Reading a phosphatase surface through a nanobody's mutations

The surface this binder covers belongs to a protein-tyrosine-phosphatase from Pseudomonadota, an enzyme of the class that removes phosphate from phosphotyrosine. It is a mixed surface: an exposed tryptophan on a loop, a helix carrying both basic and acidic side chains, and further charged loops around them. The binder is a nanobody, a single antibody domain that makes its contacts through three variable loops (CDR1 to CDR3) and, here, part of its framework. Structures and binding effects alike are computed in silico, and none of them is measured in a laboratory.

Target sequence: MRVLFVCLGNICRSPTAEAVLRQRLQQAGLAERIEVDSAGTGDWHVGKAPDPRTQEAASRRGYDLSGLRGRQVSADDFSRFDLVLAMDGANLRDLQRMRPAQARGELDLYLRRYDLAVDEVPDPYYGGTEGFEQVLDLLEQASDALLIELKGRL
Starting nanobody sequence: QVQLVESGGGLVQAGGSLRLSCAASGRTDSIVAFGWFRQAPGKEREFVAAIMVSDGRTYYADSVKGRFTISRDNAKNTVYLQMNSLKPEDTAVYYCAALARTVDDDGYDKLKSYWGQGTQVTVSS

This is the structural model for those sequences.
């Protein structure tokens, strides 16, 4: 079982989603059975570490993003990953354009799939420190629901 | 595909201002975002500012927020970087960048970056 989180740059929202789910998988004893990764639709930040503000906020909750590096999504990802989860509607539309017709993996909008109160992970750029905490709150809630789905699919 | 040409670089005293321009040509209807990056000698290229084509949202690196403004002329496919309150630390080659929809060698859609050749900005103390 393989899960891929996708945003535009792969330095804020999607690496955070990866780290949050990875921690849940480790705590559940599932880290060897379920692979999680993240990628960006764009290529501006390939090879770069996550945004320092994102790393600081995540670190306060015990998530270590420091080893993650940005990468661009490829067509192969849609077959390699069973579930591809977009952070917002623009990410989803770009992924739909990139997805090969023969791809086997599911593609969906992360927060909407799990019926959270908002459909999109907000861009934390405009929210100051509170925006980064809001992103973490949403990703933690969605990750708890996703973990339930993944357990049922094992 | 997409070509980008920067202009407006030069020498300026600390505290001064410069305005950079970037003209885009080619398949400009495929562009989803414009950005500015910079590279000082011996350093990696770093993000400066971006503007989204669809809704005009702007993004800035912390080091330039409040001093630099990115803007776009929709009719001309031209992007600007207004640089105010310049500091010696702003000395770098400034690159215009675009993210555009394209098709890879295997025939799949993707977003690809395109880069200008850069313009030198030098801020003297």

Residues are numbered sequentially along each chain, not by an antibody scheme. In the starting model, the target's Trp44 is covered by the binder's Phe37, Ala50, Ala97 and Leu99. The binder's Glu44 pairs with the target's Lys48, and its Asp62 with the target's Arg53. CDR3 reaches across to the target helix that holds Asp94, Arg97 and Met98. Each design below is compared with the running best, which at first is the starting nanobody.

1. Leu111 sits late in CDR3. What happens with threonine in place of Leu111? Result: the design underperforms in silico by a wide margin, and the running best is unchanged. Leu111 packs against the target's Thr41, Gly42 and Met98, while its backbone hydrogen-bonds to Gln72. With threonine, the model no longer settles on a trustworthy arrangement, so there are no new contacts to read. A likely reason is that threonine is smaller and more polar than this greasy spot suits.

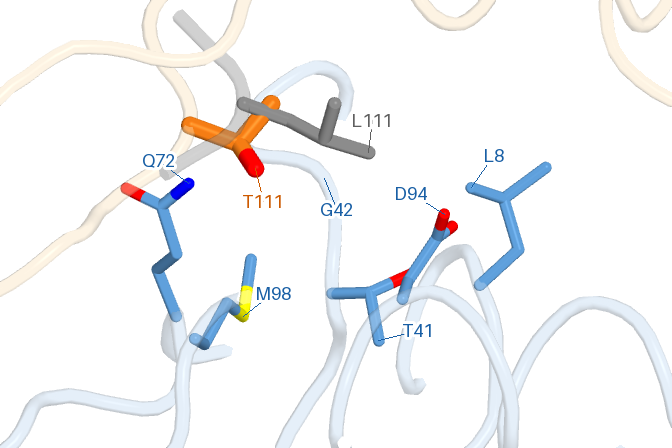
Threonine in place of the binder's Leu111 (old side chain gray, new one orange), with the target's Leu8, Thr41, Gly42, Gln72, Asp94 and Met98 in blue. Only one of the repeated predictions is pictured each time, with dashes for its possible hydrogen bonds; some don't hold up in repeat predictions, and the text doesn't count them.

2. Tyr108 is also in CDR3. Does asparagine in place of Tyr108 help or hurt? Result: this mutation is predicted to improve binding, and it joins the running best. Tyr108 packs on the target's Ala75 and Pro100; Asn108 keeps only the Ala75 contact. The gain therefore comes despite a smaller contact, and the listed contacts do not explain it.

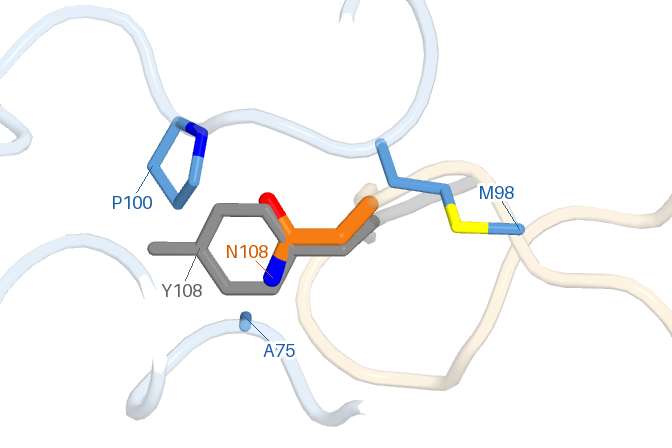
Asparagine in place of the binder's Tyr108, with the target's Ala75, Met98 and Pro100.

3. Lys112 lies near the end of CDR3. Can histidine in place of Lys112 do its job? Result: no, the mutation is predicted to impair binding, and the running best stays as it is. Lys112 only grazes the target's Asp43; His112 grazes Asp43 and Gln72. Elsewhere, the binder's Tyr59 loses its hydrogen bond to the target's Asp123. One plausible reason is that lysine's full positive charge suits the neighborhood of acidic Asp43 better than histidine, which is often neutral.

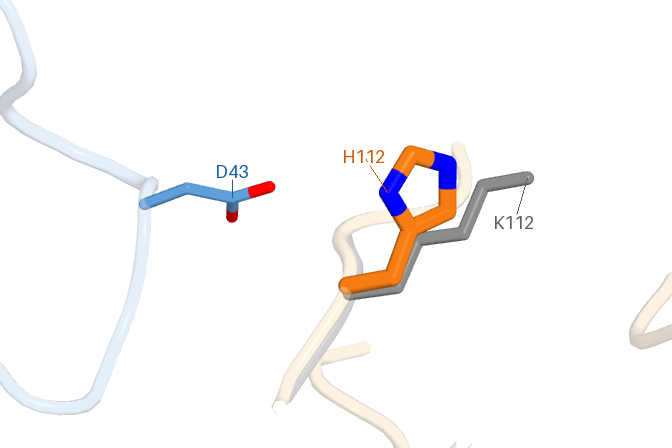
Histidine in place of the binder's Lys112, with the target's Asp43.

4. Arg101 is in the middle of CDR3. How does phenylalanine in place of Arg101 fare? Result: it strongly outperforms the running best in silico and is carried forward alongside Asn108. Arg101 packs on the target's Arg97, a neighbor of the same charge. Phe101 packs on Asp94, Arg97 and Met98, and the binder's Asp109 gains a salt bridge with Arg97. Tyr59 again loses its hydrogen bond to Asp123, so that loss alone need not sink a design. The inference is that an uncharged aromatic ring removes a repulsion and covers more of the helix.

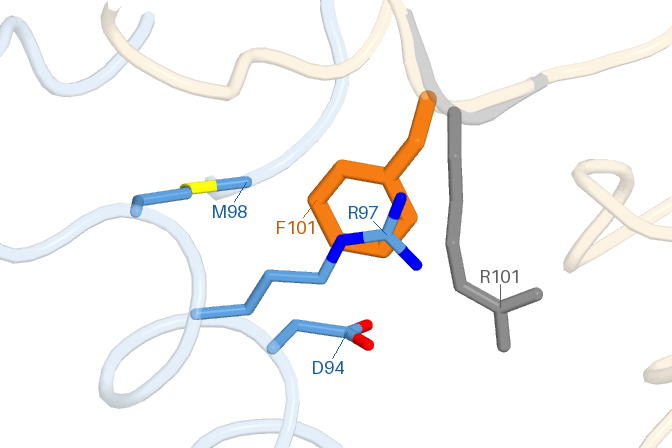
Phenylalanine in place of the binder's Arg101, with the target's Asp94, Arg97 and Met98.

5. Asp106 lies in CDR3 as well. Does serine in place of Asp106, which removes a negative charge, matter? Result: the design performs about the same in silico, and the running best is kept. Neither Asp106 nor Ser106 holds a steady contact with the target, which probably explains the indifference.

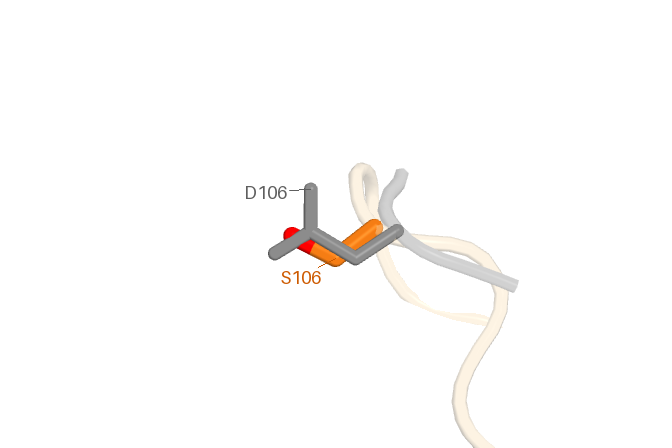
Serine in place of the binder's Asp106, with no target residue close enough to be drawn.

6. Asp109 can be made longer without changing its charge. Does glutamate in place of Asp109 shift the prediction? Result: there is no real change, and the mutation is not adopted. Both side chains pack on the target's Arg97 and form a salt bridge with it. The negative charge seems to matter more here than the extra length.

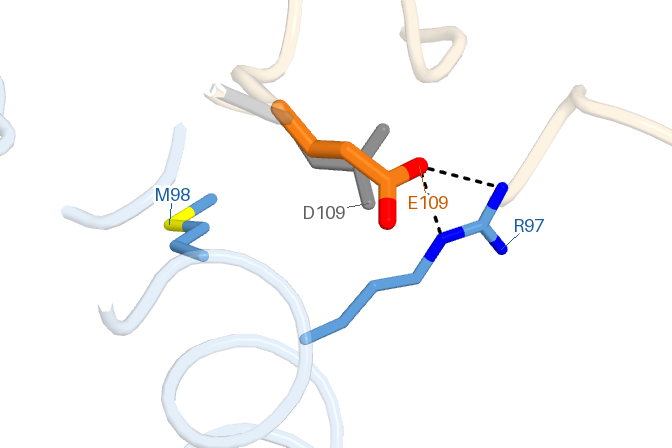
Glutamate in place of the binder's Asp109, with the target's Arg97 and Met98.

7. Leu99 sits early in CDR3. What does glycine in place of Leu99 do? Result: it is predicted to impair binding severely, and the running best stands. Leu99 packs on the target's Gly42 and Trp44, whereas Gly99 has only a faint touch with Trp44. Glycine has no side chain to cover the tryptophan, which likely accounts for much of the loss.

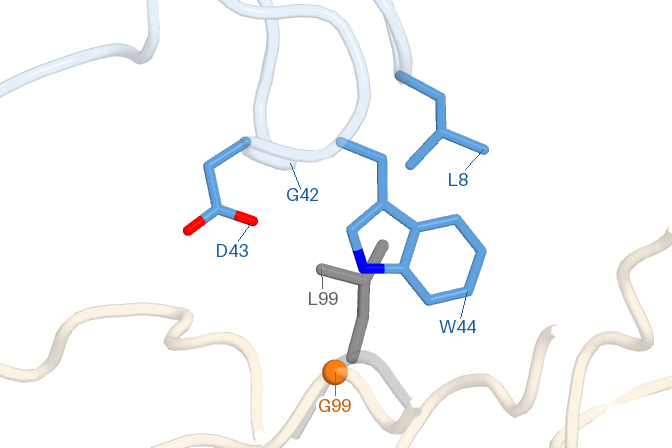
Glycine in place of the binder's Leu99, with the target's Leu8, Gly42, Asp43 and Trp44.

8. Val32 belongs to CDR1. Is a bigger, aromatic side chain welcome, with phenylalanine in place of Val32? Result: the design falls far behind the running best in silico and is dropped. Yet its contacts grow. Val32 just touches the target's Asp94, while Phe32 packs on Leu8 and Asp94, and the binder's Ala33 now packs on Trp44. The contacts do not explain this result, which is a reminder that more contact is not always a better prediction.

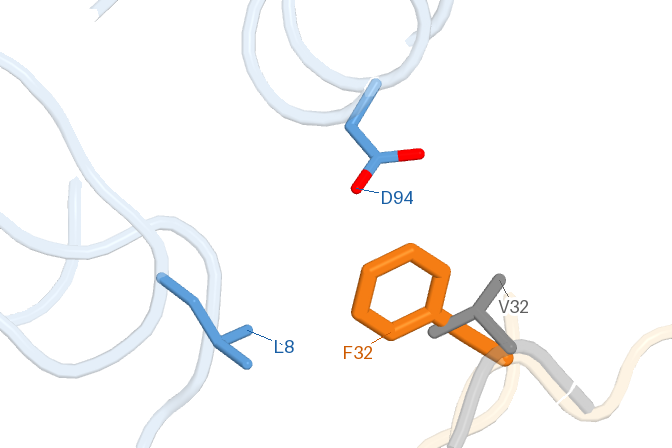
Phenylalanine in place of the binder's Val32, with the target's Leu8 and Asp94.

9. Back at Leu99, is a small methyl group enough, with alanine in place of Leu99? Result: the mutation is predicted to impair binding, though less severely than glycine, and the running best is retained. Ala99 still packs on the target's Trp44 but gives up Gly42. The binder's Asp62 also stops packing on Arg53. Several contacts appear elsewhere, including Tyr59's hydrogen bond to Asp123, without rescuing the design. Together with glycine, this suggests that side-chain size counts at position 99.

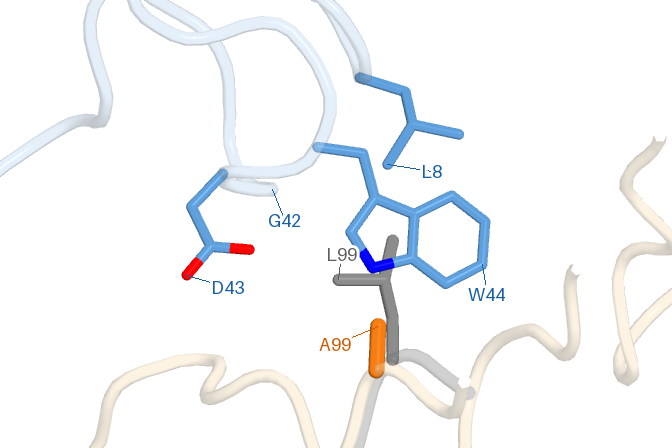
Alanine in place of the binder's Leu99, with the target's Leu8, Gly42, Asp43 and Trp44.

10. Phe101 is now part of the running best. Would another greasy residue serve, with leucine in place of Phe101? Result: it underperforms in silico by a large margin and is rejected. Phe101 packs on the target's Asp94, Arg97 and Met98, but Leu101 keeps only Arg97. The binder's Asp109 also loses its packing and its salt bridge with Arg97. Being hydrophobic is apparently not sufficient; the breadth of the aromatic ring seems to matter.

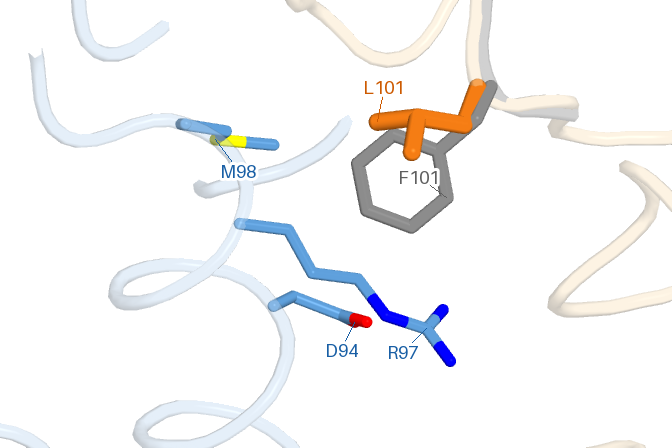
Leucine in place of the binder's Phe101, with the target's Asp94, Arg97 and Met98.

11. Met52 lies in CDR2. What follows from a charged residue, arginine in place of Met52? Result: the mutation is predicted to improve binding, so the running best now carries Asn108, Phe101 and Arg52. Met52 packs on the target's Leu8. Arg52 instead forms a salt bridge with Asp88 and packs on Ala90, although it also comes close to the like-charged Arg13. The attraction to Asp88 probably outweighs that repulsion.

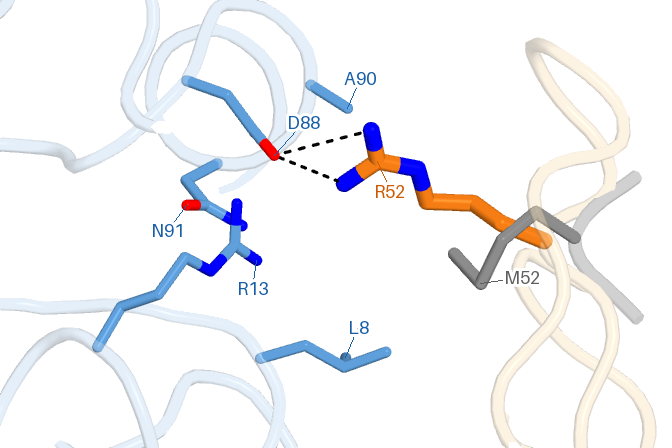
Arginine in place of the binder's Met52, with the target's Leu8, Arg13, Asp88, Ala90 and Asn91.

12. Position 108 can be revisited now that its surroundings have changed. Does tyrosine in place of Asn108 undo the earlier gain? Result: the two perform about the same in silico, and Asn108 remains. Tyr108 recovers packing on the target's Pro100 in addition to Ala75, but this brings no predicted benefit. The preference for asparagine therefore appears to depend on the rest of the binder.

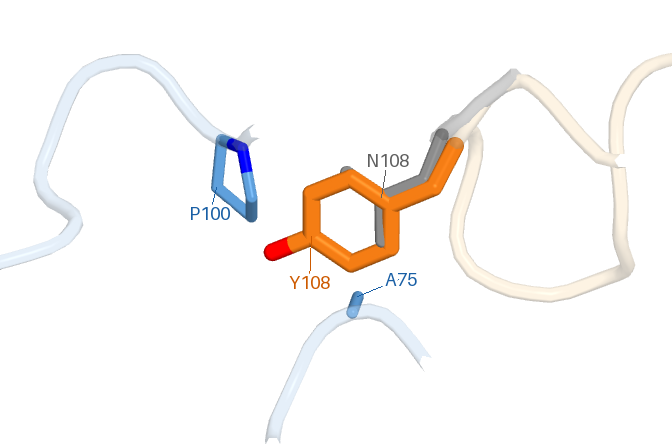
Tyrosine in place of the binder's Asn108, with the target's Ala75 and Pro100.

13. What if position 101 takes a rigid residue, proline in place of Phe101? Result: it is predicted to impair binding strongly, and Phe101 stays. Pro101 packs on the target's Arg97 but loses Asp94 and Met98. The binder's Tyr60 and Asp62 lose contacts with Arg53, and Asp109 no longer packs on Arg97. Like leucine, proline is a smaller, non-aromatic side chain that covers less of the helix.

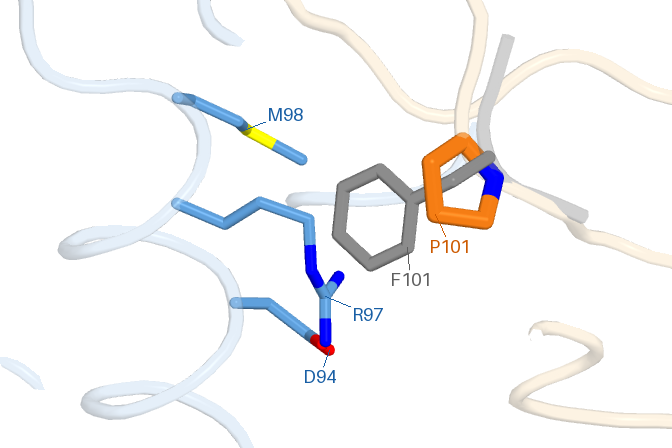
Proline in place of the binder's Phe101, with the target's Asp94, Arg97 and Met98.

14. Ala98 neighbors Leu99 in CDR3. Does added bulk help, with isoleucine in place of Ala98? Result: the prediction hardly moves, and the running best is unchanged. Both residues make only slight contact with the target's Trp44. The binder's Ser113 gains a backbone hydrogen bond to Asp43, with no visible payoff.

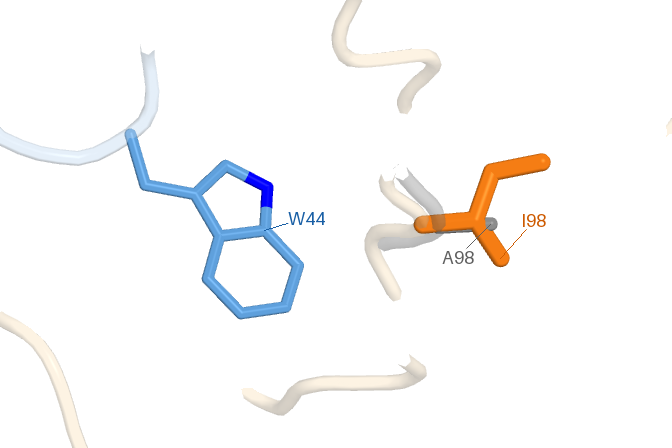
Isoleucine in place of the binder's Ala98, with the target's Trp44.

15. Val103 is another CDR3 residue. Does leucine in place of Val103 make a difference? Result: it is level with the running best in silico and is not carried forward. Neither side chain has a steady contact with the target, which fits the flat outcome. The binder's Arg57 newly packs on Asp123, again without a predicted gain.

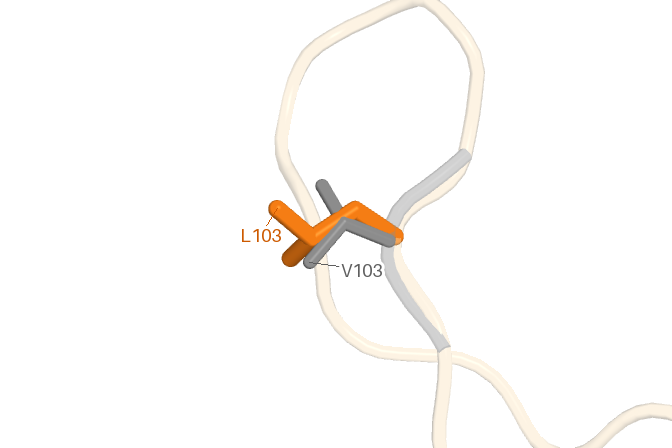
Leucine in place of the binder's Val103, with no target residue close enough to be drawn.

16. Threonine has been tried at position 111. How does isoleucine in place of Leu111 compare? Result: it matches the running best in silico, and Leu111 is kept. Ile111 packs on the target's Thr41, Asp94 and Met98, exchanging Gly42 for Asp94, and keeps the backbone hydrogen bond to Gln72. Ser113 also gains a backbone hydrogen bond to Asp43. Isoleucine is as greasy and bulky as leucine, which may be why it is tolerated where threonine is not.

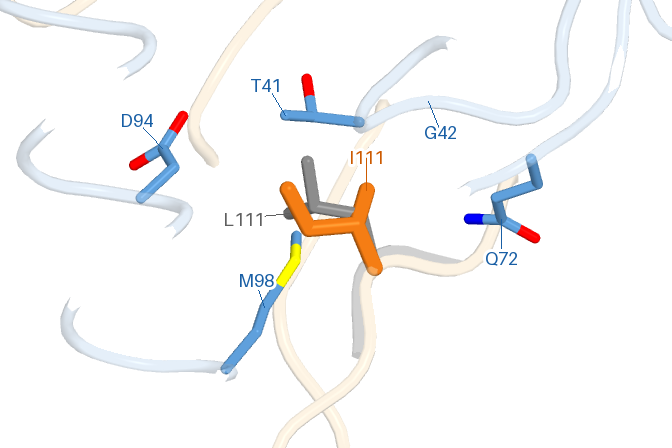
Isoleucine in place of the binder's Leu111, with the target's Thr41, Gly42, Gln72, Asp94 and Met98.

17. Can a positive charge work at position 101 after all, with lysine in place of Phe101? Result: the design underperforms in silico by a wide margin, and the running best holds. Phe101's packing on the target's Asp94, Arg97 and Met98 gives way to a model with no dependable placement, so no contacts can be compared. Lysine lacks the aromatic ring and would bring a positive charge toward Arg97, a likely poor match.

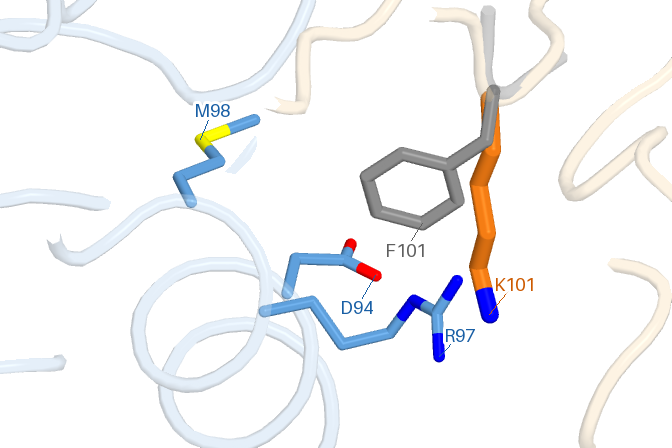
Lysine in place of the binder's Phe101, with the target's Asp94, Arg97 and Met98.

The overall best design therefore combines asparagine in place of Tyr108, phenylalanine in place of Arg101 and arginine in place of Met52. It strongly outperforms the starting nanobody in silico, and its modelled interface is confident.

Final nanobody sequence: QVQLVESGGGLVQAGGSLRLSCAASGRTDSIVAFGWFRQAPGKEREFVAAIRVSDGRTYYADSVKGRFTISRDNAKNTVYLQMNSLKPEDTAVYYCAALAFTVDDDGNDKLKSYWGQGTQVTVSS

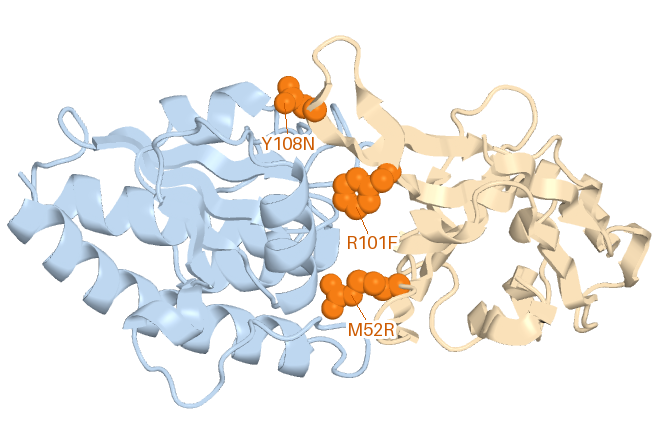
The whole final complex, with the target in pale blue, the binder in pale orange and the side chains that differ from the start as orange spheres.

What this target wants from a binder

The predictions favor an aromatic ring at binder position 101, over the target's Asp94, Arg97 and Met98. Phenylalanine is the only aromatic tried there, and arginine, lysine, leucine and proline all fare much worse. Close by, an acidic residue at 109 suits Arg97; aspartate and glutamate are equivalent, and nothing uncharged has been tried.

Around the target's Trp44, the predictions favor a sizeable hydrophobic side chain at 99: leucine beats alanine, and glycine is worse still. Position 111 wants similar greasy bulk, with leucine and isoleucine interchangeable and threonine to be avoided. In CDR2, arginine at 52 is favored over methionine, probably for its pairing with Asp88.

Some preferences are less well explained. Valine at 32 is favored over phenylalanine, and lysine at 112 over histidine. Asparagine at 108 helps at first, but is no better than tyrosine once Phe101 and Arg52 are present. Single changes at 98, 103 and 106 barely matter, so effort is better spent elsewhere.

The broader lesson is to match each side chain to its neighbors in charge, size and aromaticity rather than to collect contacts, since several designs gain contacts without any predicted benefit. Whether any of these nanobodies really binds remains unknown until it is tested.